Target: TF-B3 domain-containing protein, from rosids.

Target sequence: MAIFSKILTKTDAEKRLSVPIKFLKSLPPFKSGHAVDFQAKDERGKVWTFQCSTRKKGRYKKPVLSKGWLAFANKKKLKVGDKIVFYKGRHQETEKPFYGVRVEREIKILGAVIGYMNP

Starting antibody Fv, with heavy and light chains each numbered sequentially: VH: EVQLVQSGAEVKKPGESLNISCKASGYSFTQHSIAWVRQLPGKGLEWMGIIYPGRLRTRYSPSFQGQVTISADKSISTAYLQWRSLKASDSAVYYCARNSLKISALDLWGRGTLVTVSS VL: QSVLTQPPSVSGAPGQRVTISCAGSSSNLGSRNGVYWYQQLPGTAPKLLIYGNDDRPSGVPDRFSGSKSGTSASLAITGLQAEDEADYYCQSRLDLYSTTQVFGTGTKVTVL

Folding the sequences together gives this model.
């Protein structure tokens, strides 16, 4: 069950991931004011720890994934145009919820999307 | 030290029961799972099954379903592999291994338990 | 019965590069699941060499590398050394959410 997906911008791929405000409702409660750590498992089976934080920028709050995100982006060699997907699942063996993360990369011929790959 | 300590070698006759053990130390037993792996003489590795110590749920390879019982005792951080009635074809080395929740890999192995079943 | 097929043996001289293939199917290696590699030195327990297709645990030299493409995976050993003489096993899960796993048939690496 997908929580959100997003096509990555340059800032997303290179620094921090801006996330929709609705994503905050899917996370554990903030324990240190404006930030919370959470774990997400990628499809290769590796667990990544991300920090979601909210900061004012002008008159708007901007939730972002900051701590942990760059390591993930570098490992997956994220590019502008890649699609990030965060989803919620349940372990069949423990029935505990988990967060999942995956990356979808378009395969194009002559500007047409013919499929996707997962880095 | 983080380690898995397996019970000693066993010499048995066909039809006898057997319970071999795998004691975990140096880490939180309930935060990871324990898999069992058989290696027949001169052969490769065979994944037998896994136990999740939290709720003691098990999964077996189809080849081993009904042939052995995997169990655990959380109070002493120990997993078990049990036979009700051994066969000569059960002669093998049996490894326990921790399946890390962080990387989904067998990252810590016991030294193995040699089981010899002969008349 | 294994669903991951490896060559029974490969060999190389010291300093050379050898590769070990692991052939699977669309349901295991053709899926998004990770591939894992284990080294078993003679008379010892296996140890984790590669996880998640291409990651190395601490203490594993960078002359070991893994990759996955299509329904196949590969382990490469560069700068082959005498202590690399061992059996090597790939491993995969049957699907993303299953804990049912399978080892490959195993490959003996011989250093000439």

All structures and binding outcomes here were computed, and no experimental measurement backs them.

Round 1. Introducing light G52K was predicted to lower binding sharply. The CDR-L2 glycine had hydrogen-bonded through its backbone to target R44, whereas the variant could not be placed reliably on the target. A long, positive side chain probably fit poorly so close to that arginine. The starting design remained the baseline.

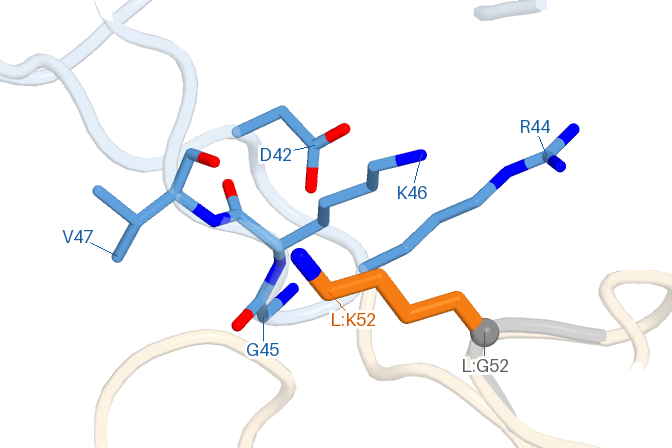
Light G52K overlaid on the earlier pose, with the old side chain gray, the new one orange, and target D42, R44, G45, K46 and V47 blue. Each close-up shows one of several predicted models, with close polar atoms joined by dashes; a bond that most other predictions lack is treated as absent in the text.

Round 2. In the mutant carrying heavy Y52Q and light R32Y, predicted binding was greatly diminished. Heavy Y52 in CDR-H2 had rested against target E93, while light R32 in CDR-L1 had formed a salt bridge with target E43 and touched N118. No dependable complex emerged. Losing the aromatic ring or the charge could have been responsible, but the substitutions were not separated, and both were dropped.

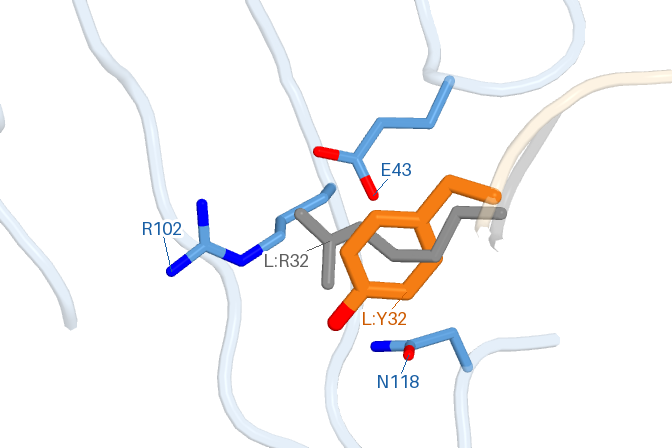
Light R32Y overlaid on the earlier pose near target E43, R102 and N118.

Round 3. Next to the baseline, the heavy K102R variant was predicted to bind about equally well. Both residues made the same backbone-to-backbone hydrogen bond from CDR-H3 to target V47, in a strand. A main-chain contact would plausibly be indifferent to this exchange of basic side chains. Lysine stayed.

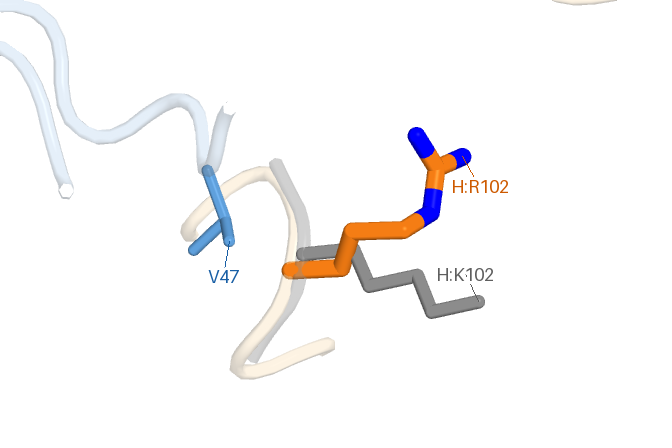
Heavy K102R beside target V47.

Round 4. When light R32F and light N33D were introduced into the baseline, modeled binding was severely weakened. In CDR-L1, R32 had paired with target E43, and N33 had only grazed target E43 and R44. The variant had no trustworthy binding orientation. Removing a positive charge and adding a negative one near the glutamate may have been unfavorable, though neither substitution could be blamed alone. Neither was kept.

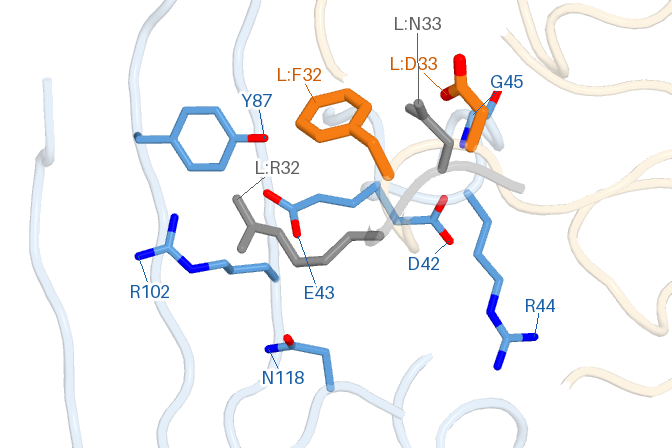
Light R32F and N33D overlaid on the earlier pose, with target residues including E43, R44, R102 and N118.

Round 5. The substitution modeled here was heavy L101Y, and it appeared to enhance binding. The CDR-H3 leucine had scarcely reached target K41 and V47. Tyrosine lay against both and against target H91, and its backbone hydrogen-bonded to K41. Elsewhere, light R32 no longer sat near the like-charged target R102. The broad ring likely covered this strand surface better than leucine had, and the variant became the baseline.

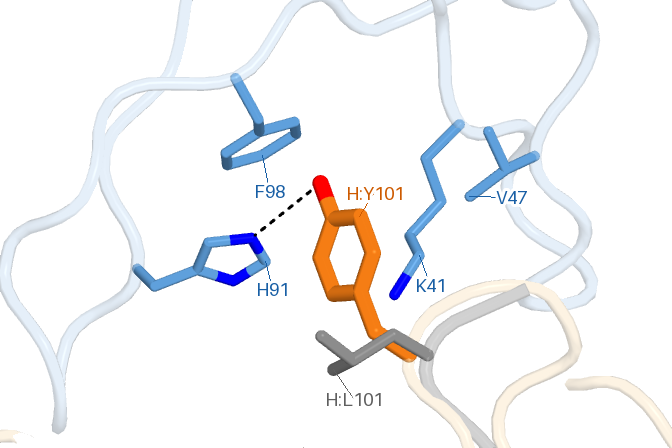
Heavy L101Y among target K41, V47, H91 and F98.

Round 6. When light D55G was modeled, the complex was strongly destabilized. The CDR-L2 aspartate had formed salt bridges with target K46 and K75, and without it no convincing arrangement was found. Glycine offered these lysines no countercharge and may also have loosened the loop. Aspartate was retained.

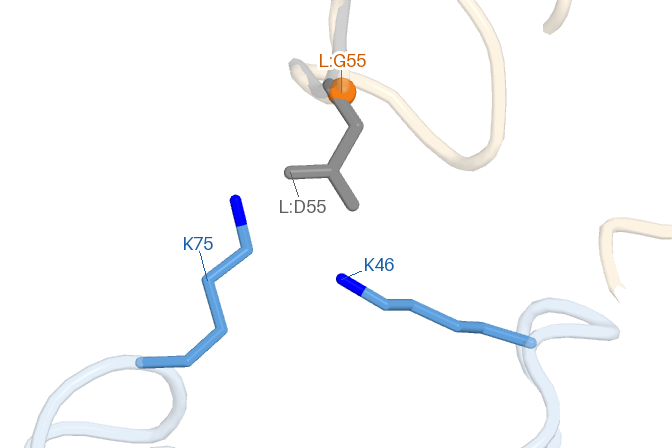
Light D55G overlaid on the earlier pose beside target K46 and K75.

Round 7. Introducing light G34V raised predicted binding. Glycine at this CDR-L1 position had only brushed target E43 and R44, whereas valine settled against R44. Light Y97 also gained contact with target F98, while light R32 lost its salt bridge to target E43 and its packing against E43 and N118. The added nonpolar contact apparently outweighed those losses, suggesting that this salt bridge was dispensable. The substitution joined the baseline.

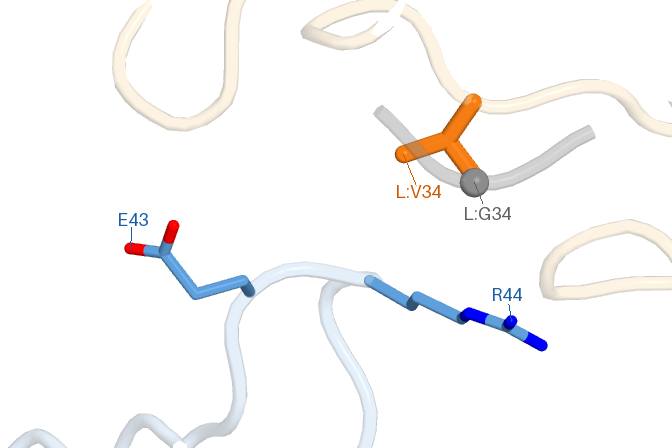
Light G34V beside target E43 and R44.

Round 8. In the heavy R57K mutant, computed binding was preserved. The CDR-H2 arginine had formed a salt bridge with target E95, but lysine made only glancing contact with target E93. Heavy R55 lost its own bridge to E95 too, so pairing with that glutamate seemed to contribute little. The baseline kept arginine.

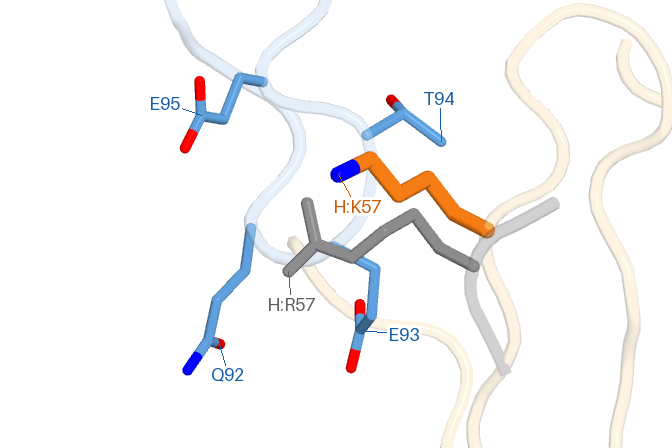
Heavy R57K near target Q92, E93, T94 and E95.

Round 9. Compared with the baseline, the light D55T variant was predicted to bind far worse. The aspartate had been paired with target K75, and the threonine variant yielded no credible complex. With glycine and a neutral polar residue both faring badly, negative charge looked like the important property here. The substitution was discarded.

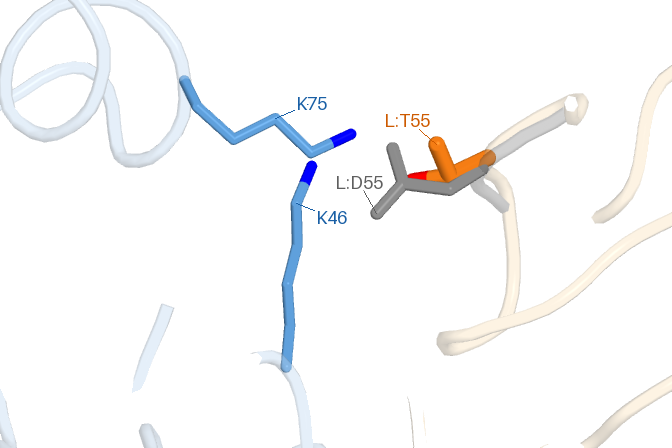
Light D55T overlaid on the earlier pose near target K46 and K75.

Round 10. When light Y97F was introduced into the baseline, expected binding was essentially unchanged. The CDR-L3 tyrosine had hydrogen-bonded to target Y87 and leaned on target F98. Phenylalanine kept only the F98 contact, implying that the hydroxyl added little. Tyrosine remained.

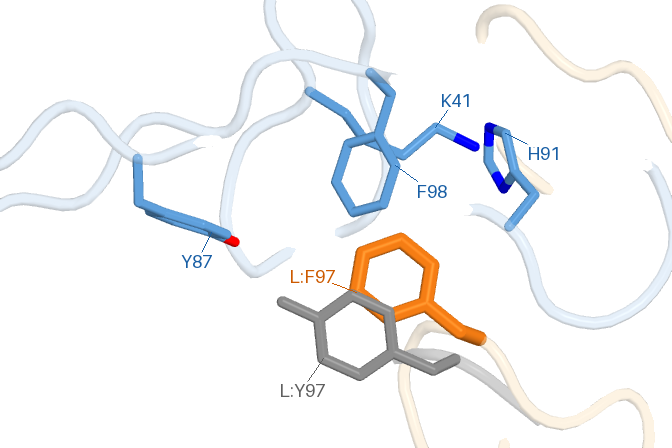
Light Y97F among target K41, Y87, H91 and F98.

Round 11. Heavy L56G and light L96S were modeled together, and they appeared to enhance binding. Heavy position 56, in CDR-H2, had no persistent target contact before or after. In CDR-L3, light L96 had lain against target E43, a contact that serine gave up.

Elsewhere, heavy Y52 gained packing against target H91, and light T99 gained a hydrogen bond to target E93. Heavy Y101 lost its contact with target H91, as did light Y97 with target F98. The smaller residues may have let the loops resettle, but the contacts did not clearly explain the gain or show which substitution mattered. Both entered the baseline.

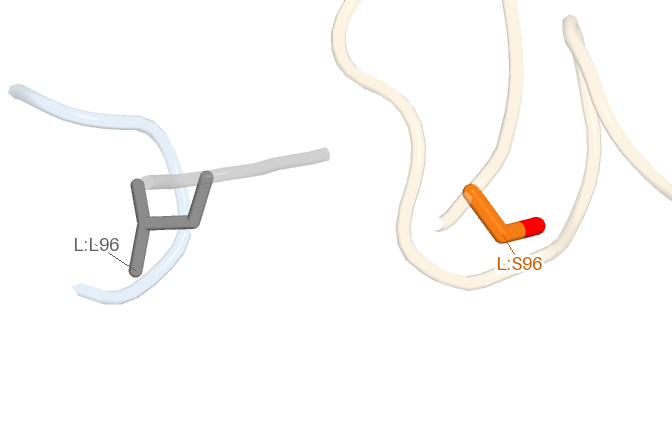
Light L96S, with the earlier binder overlaid on the new pose and no target residue close enough to draw.

Round 12. When light T99I was modeled, the stability of the complex was largely unaffected. The CDR-L3 threonine had both touched and hydrogen-bonded to target E93. Isoleucine, also branched, kept the packing without the bond, and heavy R55 gained contact with target T94. The hydrogen bond therefore seemed minor or replaceable. Threonine stayed in the baseline.

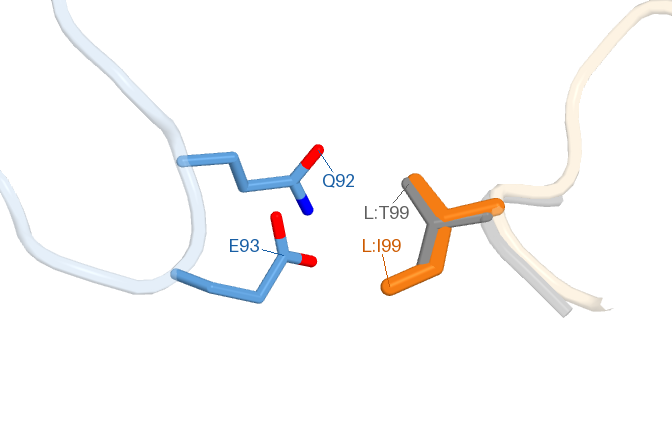
Light T99I beside target Q92 and E93.

Round 13. Next to the baseline, the variant with heavy R55K and light Y51F was predicted to bind about as well. Heavy R55 in CDR-H2 had bridged to target E95, whereas lysine found no lasting partner. Light position 51, in the framework, just skimmed target K46 with either ring. This again suggested that target E95 mattered little. Neither substitution was carried forward.

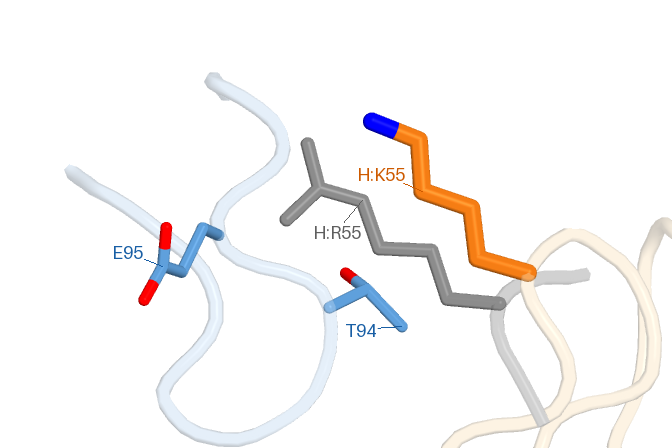
Heavy R55K near target T94 and E95.

Round 14. When heavy R57Y and light V34W were introduced, predicted binding was greatly weakened. In this baseline, heavy R57 had lain against target E93, forming a salt bridge with it and a hydrogen bond to its backbone, while light V34 had rested on target R44. The variant could not be positioned with confidence. Tryptophan may have been too bulky beside R44, or tyrosine a poor partner for E93, but their effects could not be separated. The baseline stood.

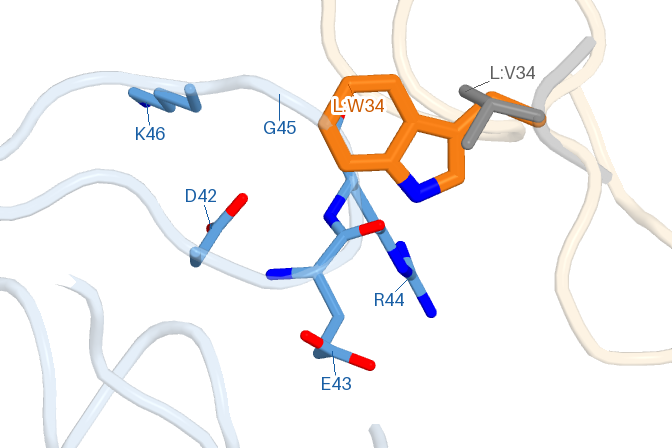
Light V34W overlaid on the earlier pose near target D42, E43, R44, G45 and K46.

The best design overall was the baseline from round 11, carrying heavy L56G, heavy L101Y, light G34V and light L96S. It was predicted to bind far better than the starting Fv, with a confidently modeled interface.

Final sequence: VH: EVQLVQSGAEVKKPGESLNISCKASGYSFTQHSIAWVRQLPGKGLEWMGIIYPGRGRTRYSPSFQGQVTISADKSISTAYLQWRSLKASDSAVYYCARNSYKISALDLWGRGTLVTVSS VL: QSVLTQPPSVSGAPGQRVTISCAGSSSNLGSRNVVYWYQQLPGTAPKLLIYGNDDRPSGVPDRFSGSKSGTSASLAITGLQAEDEADYYCQSRLDSYSTTQVFGTGTKVTVL

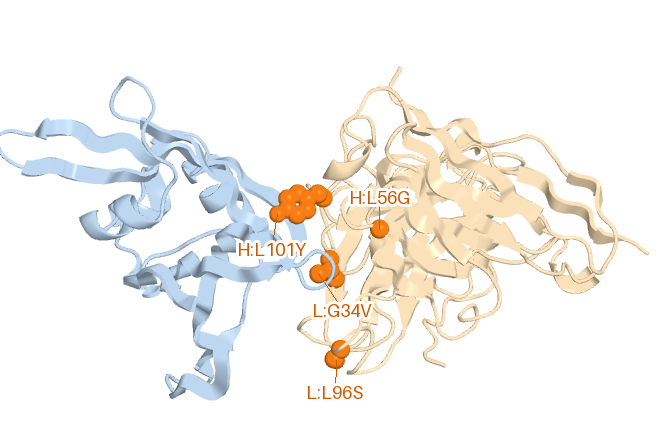
The whole final complex, with the target pale blue, the binder pale orange, and side chains that differ from the start as orange spheres.

The predictions favored an acidic CDR-L2 facing the target's basic patch, with light D54 pairing with target R44 and K75, and light D55 with target K46 and K75. Of these aspartates, only D55 was varied. Beside target R44, the preference was for glycine at light 52 and a modest hydrophobic residue, valine, at light 34. In CDR-H3, tyrosine was favored at heavy 101 against target K41 and V47, while heavy K102 and S104 hydrogen-bonded to the target backbone at V47 and G45. Target E93 was surrounded by aromatic heavy Y52, basic heavy R57 and R59, and light T99. Small residues at heavy 56 and light 96 were favored as a pair.

Exchanges between lysine and arginine at heavy 55, 57 and 102 made little predicted difference, as did losing the hydroxyl at light 51, 97 or 99. The models argued most directly against removing the charge at light 55 or placing lysine at light 52. Aromatic residues at light 32, light 34 and heavy 57, glutamine at heavy 52 and aspartate at light 33 were also disfavored, though each was seen only alongside another substitution.